User: The target is a winged helix-turn-helix transcriptional regulator from Alphaproteobacteria.

Target sequence: MLDPTLAALSDPNRRAILARLAEGEATVAEIAAPLPISQPAVSHHLKVLEEAGLILRRVDGQRRPCRIAPDALAPLEAWITRLRSAMEHNYQHLDAILAEAPEGD

Starting binder sequence: SEEELNKIVEEFDKEIEKAKTDEEAEAVYAKYGQKYLDRLKELGLEYDEENPPDFLDSPESSGEAVKEYEKNQ

Modelled complex:
Amino acid sequence: MLDPTLAALSDPNRRAILARLAEGEATVAEIAAPLPISQPAVSHHLKVLEEAGLILRRVDGQRRPCRIAPDALAPLEAWITRLRSAMEHNYQHLDAILAEAPEGD
Amino acid sequence: SEEELNKIVEEFDKEIEKAKTDEEAEAVYAKYGQKYLDRLKELGLEYDEENPPDFLDSPESSGEAVKEYEKNQ
């Protein structure tokens, strides 16, 4: 879903969390260690990311490692692809018109 | 037994998902941190620093950071 993905990505801390998870799965403590936010705040951000479908959690004893969901960026990629395709179509149409137009002679 | 500690962690999981603000998340952390430590004492178990639950995984700086963050919200 595009809107939840965009809302989740709008926060710089959530983008930093995703950058860390791109390097590998991590617990709340491991995510929070390099960030200027508390572990409870990271937990809240992770809930937002999970509801948007961007991360998954698993149970490992008393640990709760998080990872990026396999298709996390699919809604964003689909939207960008549609937008770029429309732009390229308009440019191809203009180029075709210009190529067929007589030169100024 | 470890099963009772695991149950406390599972309760934390449910409660932290209900938290809608950083303040609510902080309260859940504090509540379950205390509950877990109390139960450790009752069971005569040692704190496992290698695999702690999220709400206890950090030196006391985690609790201090939460208080500082809460003041800024």

Expert: All structures and binding effects here are computed predictions, and none is a measurement.

User: The binder's Y29, in its second helix, packs against the target's Q39, P40 and S43 and hydrogen-bonds to S43. Does Y29L hurt or help binding?

Expert: It is predicted to hurt badly, leaving no reliable bound structure. Leucine is shorter and has no hydroxyl, so it probably gives up both the ring's packing and the hydrogen bond. The starting design remains the parent, the best so far.

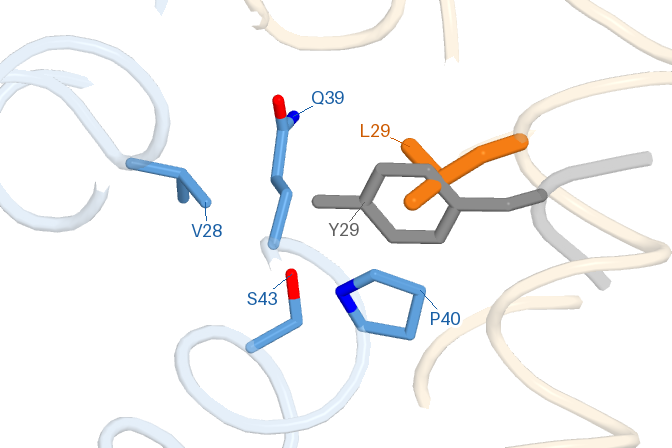
Y29L beside the target's V28, Q39, P40 and S43, with the old side chain gray, the new one orange and target residues blue. Here and below, any dashes link polar atoms that lie close in one sampled model; the discussion ignores those that don't recur across predictions.

User: The binder's A25 rests on the target's P40, and its P53 grazes the target's Q62. What does A25L+Y29F+P53R do to affinity?

Expert: Predicted affinity falls sharply, and the binder's placement becomes uncertain. Phenylalanine keeps the ring but cannot hydrogen-bond to the target's S43, and leucine may crowd P40. Any of the three swaps could be responsible.

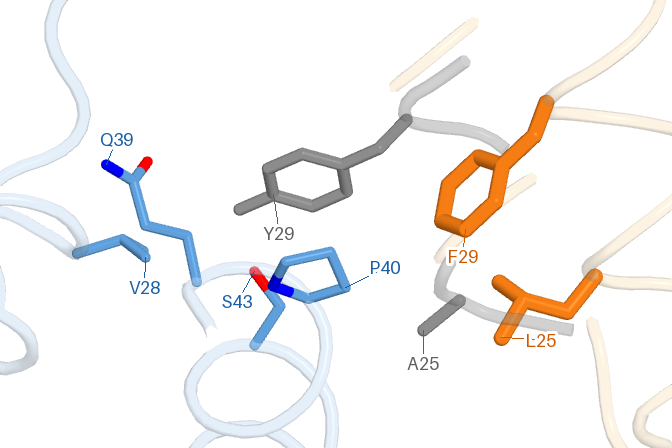
Y29F and A25L, laid onto the parent's pose, with the target's V28, Q39, P40 and S43.

User: Is D22Y+S62V+V66E likely to hurt? The binder's D22 packs on the target's A41 and hydrogen-bonds to H44. In the binder's third helix, S62 brushes the target's Q39 and V66 makes no lasting contact.

Expert: No, predicted binding stays about the same, so the parent is kept. Y22 hydrogen-bonds to the target's S38 and lies against P40 and A41, while neither third-helix swap holds a contact. The binder's D54 gains the target's R64, and its I16 loses S43. These gains and losses may cancel.

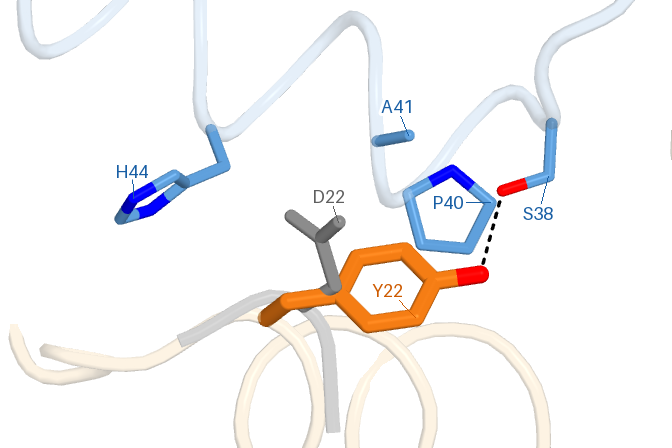
D22Y with the target's S38, P40, A41 and H44.

User: V9, in the binder's first helix, packs against the target's Q62. Would V9H bind more weakly than the parent, or more strongly?

Expert: Much more strongly, by prediction, and V9H becomes the parent. H9 packs on the target's R64, which also gains a hydrogen bond from the binder's N6 while losing its contacts with D13. The binder's I16 picks up the target's K47 and a backbone hydrogen bond with H44, while E17 loses one with K47. A flat, polar ring may suit this glutamine- and arginine-rich loop better than valine does.

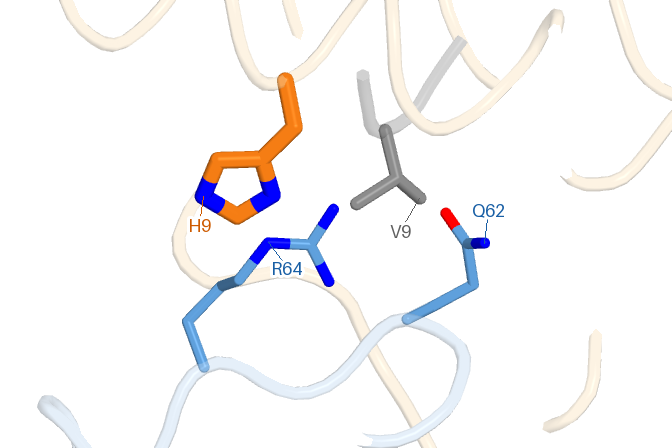
V9H with the target's Q62 and R64.

User: The binder's Y36, in the second helix, packs on the target's Q62 and hydrogen-bonds to it. Would Y36F outcompete the parent?

Expert: No, it is expected to lose by a wide margin, with no dependable docked arrangement. Only the hydroxyl is removed, which suggests that its hydrogen bond to Q62 helps anchor the target's loop.

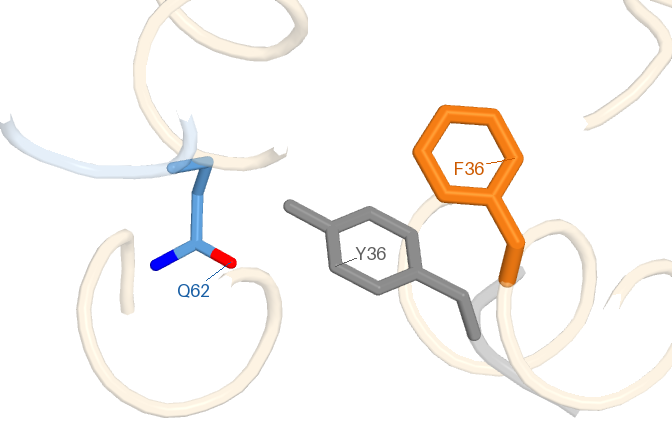
Y36F, laid onto the parent's pose, with the target's Q62.

User: I16, in the binder's first helix, sits against the target's S43, H44 and K47, with a backbone hydrogen bond to H44. Does I16M show enhanced affinity?

Expert: No, predicted affinity is diminished. M16 keeps only S43, and the binder's neighboring E17 loses contact with the target's H44 and E51. Branched, compact isoleucine probably fits this stretch of target helix more snugly than flexible methionine.

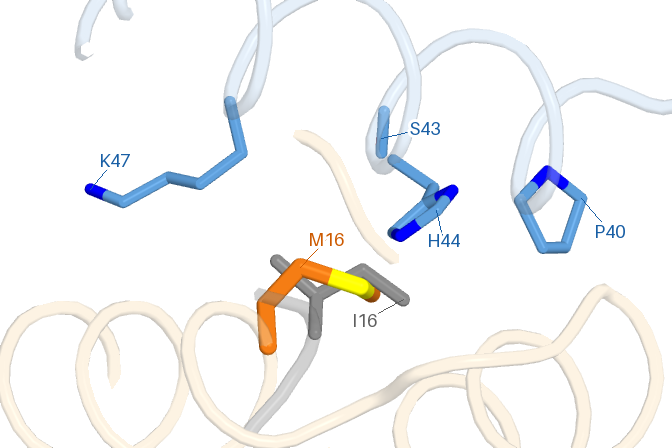
I16M with the target's P40, S43, H44 and K47.

User: In the binder's long loop, N51 skims the target's Q62 and R63. D54 packs on the target's V28 and forms a salt bridge with R57, while the binder's D57 packs on A29. Both aspartates make backbone hydrogen bonds with the target's Q39. Does N51E+D54L+D57M hurt or help?

Expert: It hurts greatly in the prediction, and no trustworthy complex emerges. Replacing two aspartates with hydrophobic residues removes the salt bridge and may reshape the loop, though the swaps' effects cannot be separated.

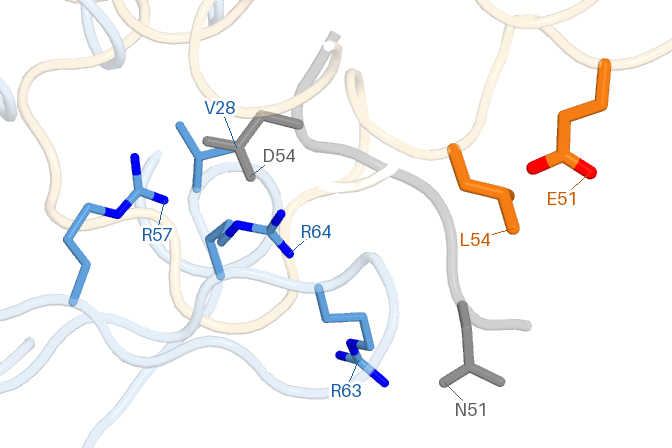
D54L and N51E, laid onto the parent's pose, with the target's V28, R57, R63 and R64.

User: The binder's E50, in the same loop, only just reaches the target's R63. How does E50W affect affinity?

Expert: Computed affinity decreases. W50 makes a backbone hydrogen bond with R63, and the binder's D13 and D57 gain salt bridges to the target's R57 and R63, respectively. The added contacts don't explain the decline. Exposing a large hydrophobic ring in place of an acid may be the cost.

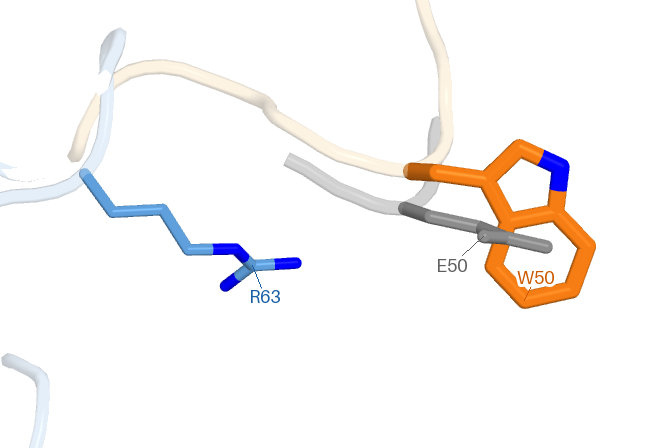
E50W with the target's R63.

User: The binder's E2 grazes the target's G61 and Q62, H9 packs on R64, and E26 packs on P40. Is E2K+H9I+E26K likely to hurt?

Expert: Yes, the predicted loss is large. K2 holds no contact, K26 stays on P40, and I9 packs on Q62 and R64. The binder's N6 loses its hydrogen bond to R64, although D13, D22 and P53 gain contacts. Losing histidine could matter, as could two charge reversals against a basic target surface.

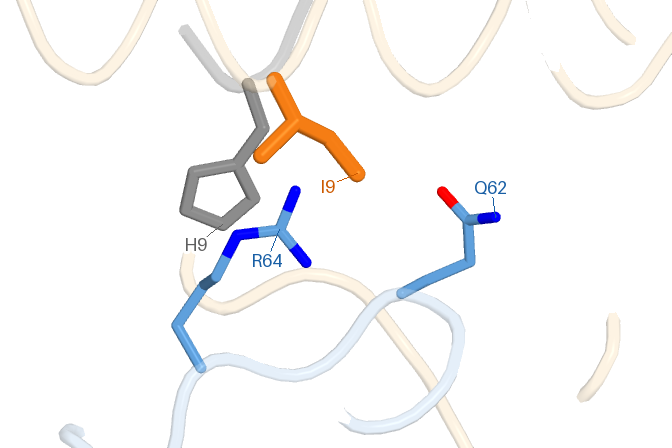
H9I with the target's Q62 and R64.

User: The binder's L5 packs on the target's Q62, P52 lightly touches Q62 and R63, and E60 has no persistent contact. Would L5I+P52A+E60M bind more weakly or more strongly?

Expert: Far more weakly, the prediction suggests, with no settled binding position. Isoleucine may fit differently against Q62, and alanine may loosen the binder's loop, but neither can be singled out.

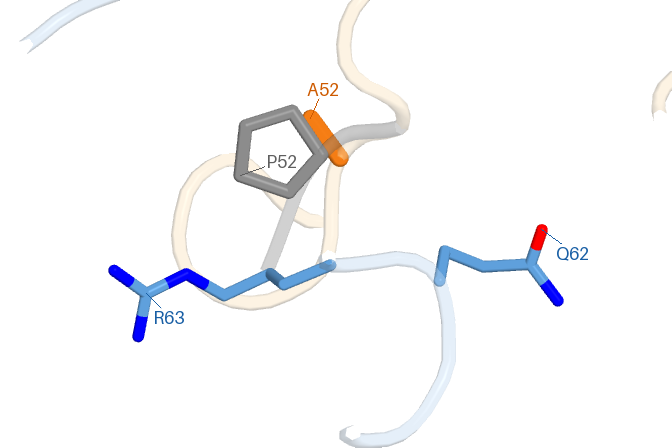
P52A with the target's Q62 and R63.

User: The binder's F12 brushes the target's S43, D13 packs on K47, and the binder's E50 skims R63. Would F12L+D13E+E50G outcompete the parent?

Expert: No, it is predicted to fall far behind, and how it would dock is unclear. These modest contacts don't account for so large a drop. Glycine might make the loop too mobile, or leucine might alter the binder's own packing.

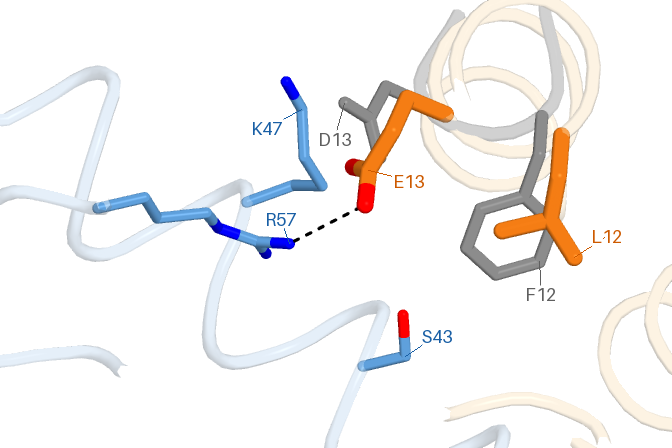
D13E and F12L with the target's S43, K47 and R57.

User: Does Y36N+N51D+D54E enhance affinity? It changes the binder's tyrosine on the target's Q62, the asparagine near Q62 and R63, and the aspartate contacting V28, Q39 and R57.

Expert: No, expected affinity is greatly diminished, without a credible bound structure. Asparagine probably cannot reach as far as tyrosine, in keeping with Y36F. Glutamate preserves the charge at 54 but changes its reach, so the blame may be shared.

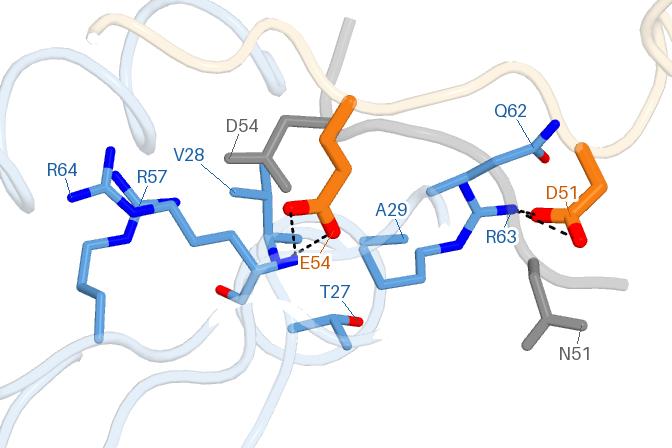
D54E and N51D with the target's T27, V28, A29, R57, Q62, R63 and R64.

User: The binder's L5 lies on the target's Q62, D22 now only grazes A41, and E70 has no regular contact. Does L5I+D22T+E70D hurt or help?

Expert: It is predicted to hurt severely, and the binder cannot be placed reliably. L5I is a suspect, since it recurs and has the firmest contact to lose. Threonine and aspartate might also weaken the binder's helices.

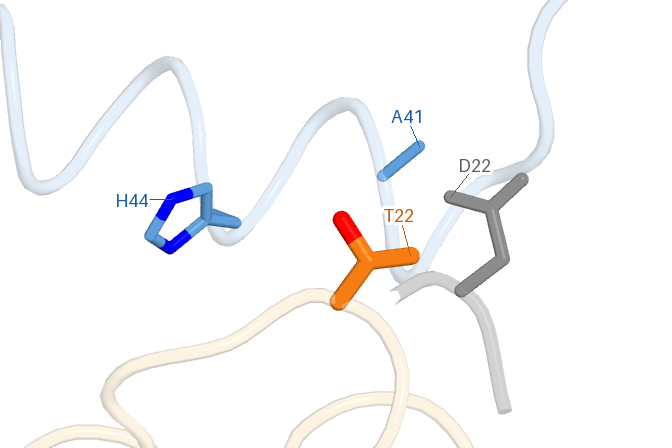
D22T with the target's A41 and H44.

User: The binder's F12 is just touching the target's S43, and A25 sits on P40. Y29 packs on Q39, P40 and S43, hydrogen-bonding to Q39 and S43. What is the effect of F12I+A25G+Y29M?

Expert: Modelled affinity drops steeply, with no well-defined complex. Methionine lacks tyrosine's ring and hydroxyl, while glycine removes the methyl facing P40 and tends to destabilize helices. The result fits a need for Y29 without isolating it.

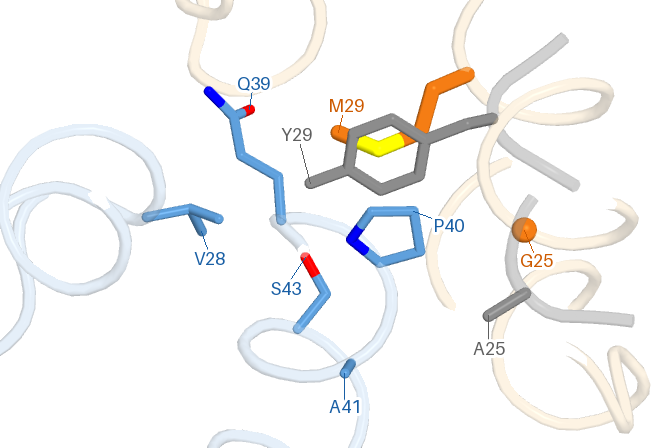
Y29M and A25G with the target's V28, Q39, P40, A41 and S43.

User: Is L5I+F12Y+E60D likely to hurt? The binder's L5 meets the target's Q62, F12 hardly meets S43, and E60 has no stable contact.

Expert: Yes, heavily, according to the prediction, which finds no convincing pose. Every design carrying L5I has fared this way, but always alongside other swaps. Tyrosine's added hydroxyl could also disturb packing around position 12.

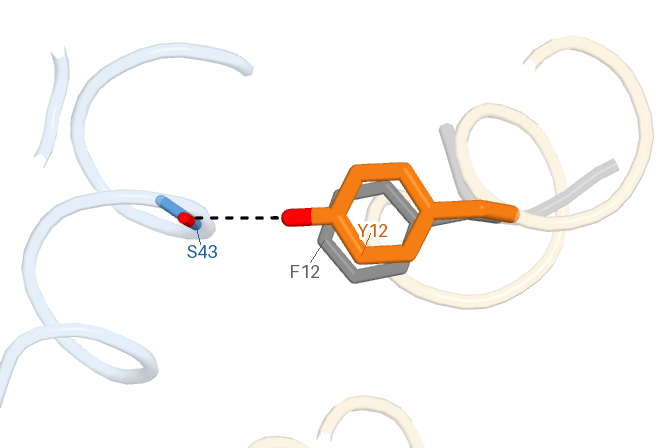
F12Y with the target's S43.

User: The binder's loop residue P53 makes only glancing contact with the target's Q62. Would P53E alone bind more weakly or more strongly?

Expert: Much more weakly, as computed, and its position on the target is unresolved. So faint a contact doesn't explain that. Proline's rigid backbone may hold the loop in shape and position the neighboring D54.

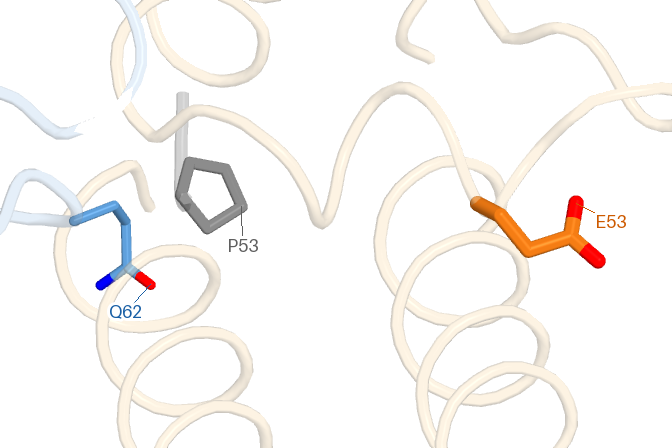
P53E, laid onto the parent's pose, with the target's Q62.

User: Would D54N outcompete the parent? The binder's D54 has its packing on the target's V28, backbone hydrogen bond with Q39 and salt bridge with R57.

Expert: No, it is predicted to lose heavily, with no secure docking. Asparagine is nearly the same size but neutral, which points to the charge. Aspartate may complement nearby target arginines or stabilize the binder's own loop.

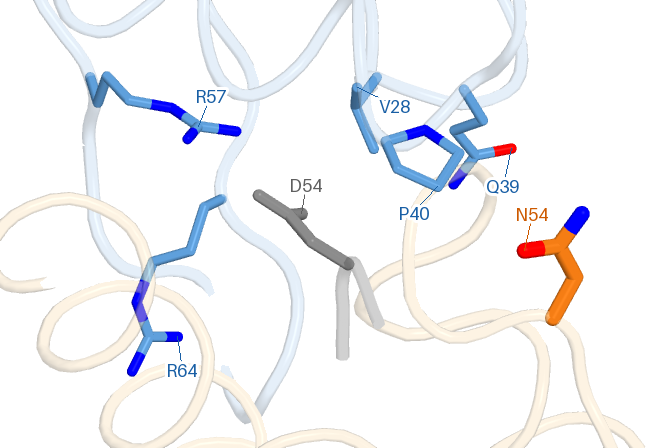
D54N, laid onto the parent's pose, with the target's V28, Q39, P40, R57 and R64.

User: Does L5Q, replacing the binder's leucine against the target's Q62, enhance affinity?

Expert: No, predicted affinity is much lower, and no clear binding mode remains. Although Q62 is polar, it seems to favor a nonpolar surface here. Together with the L5I designs, this hints that leucine's shape matters too, perhaps also for the binder's fold.

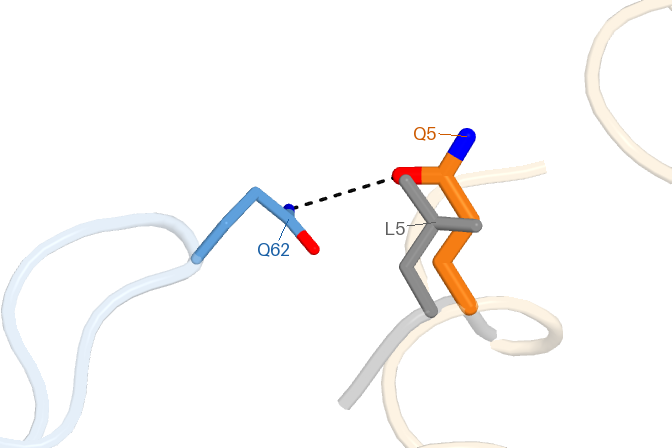
L5Q with the target's Q62.

User: The binder's F12 brushes the target's S43, and D13 packs on K47. The binder's D57 packs on the target's A29 and makes a backbone hydrogen bond with Q39. Does F12M+D13W+D57Y hurt or help?

Expert: It is predicted to help, and it becomes the parent. W13 spreads across the target's S43, L46, K47, E50 and R57 and hydrogen-bonds to that E50. Y57 packs on Q39 and P40, while M12 has no consistent contact. The binder's H9 gains a hydrogen bond to Q62 as N6 loses one, and Y29's bond to Q39 shifts to that residue's backbone. D54 loses its salt bridge with R57, so that pairing alone is unlikely to explain D54N. Broader aromatic packing is a plausible source of the gain, though no swap is isolated.

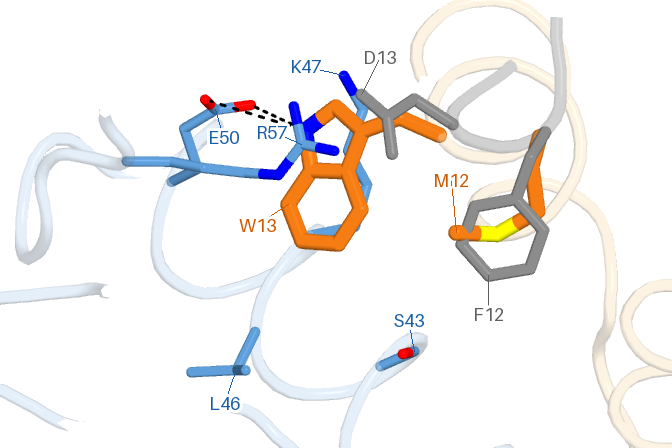
D13W and F12M with the target's S43, L46, K47, E50 and R57.

User: Which design is best overall, and what does this target want?

Expert: The best carries V9H+F12M+D13W+D57Y. It has a confidently modelled interface and is predicted to bind far better than the start.

Final sequence: SEEELNKIHEEMWKEIEKAKTDEEAEAVYAKYGQKYLDRLKELGLEYDEENPPDFLYSPESSGEAVKEYEKNQ

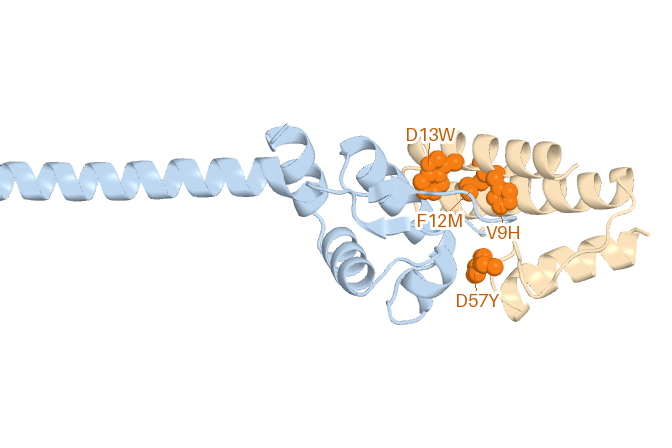
The final complex, with the target pale blue, the binder pale orange and side chains that differ from the start as orange spheres.

Against the target's Q62 and R64 loop, the predictions favor leucine at binder position 5, histidine at 9 and tyrosine, with its hydroxyl, at 36. Along the target helix from Q39 to K47, they favor branched isoleucine at 16 and tyrosine at 29, which both packs and hydrogen-bonds. Tryptophan at 13 and tyrosine at 57 extend that packing, though they are supported only together with M12. In the binder's long loop, the predictions favor proline at 53 and aspartate at 54, beside the target's V28.

They disfavor replacing Y29 or Y36, making position 5 polar, putting methionine at 16 or tryptophan at 50, and removing P53 or the charge of D54. Even a faintly contacting residue may help hold the interface in shape, and extra contacts alone do not ensure better predicted binding.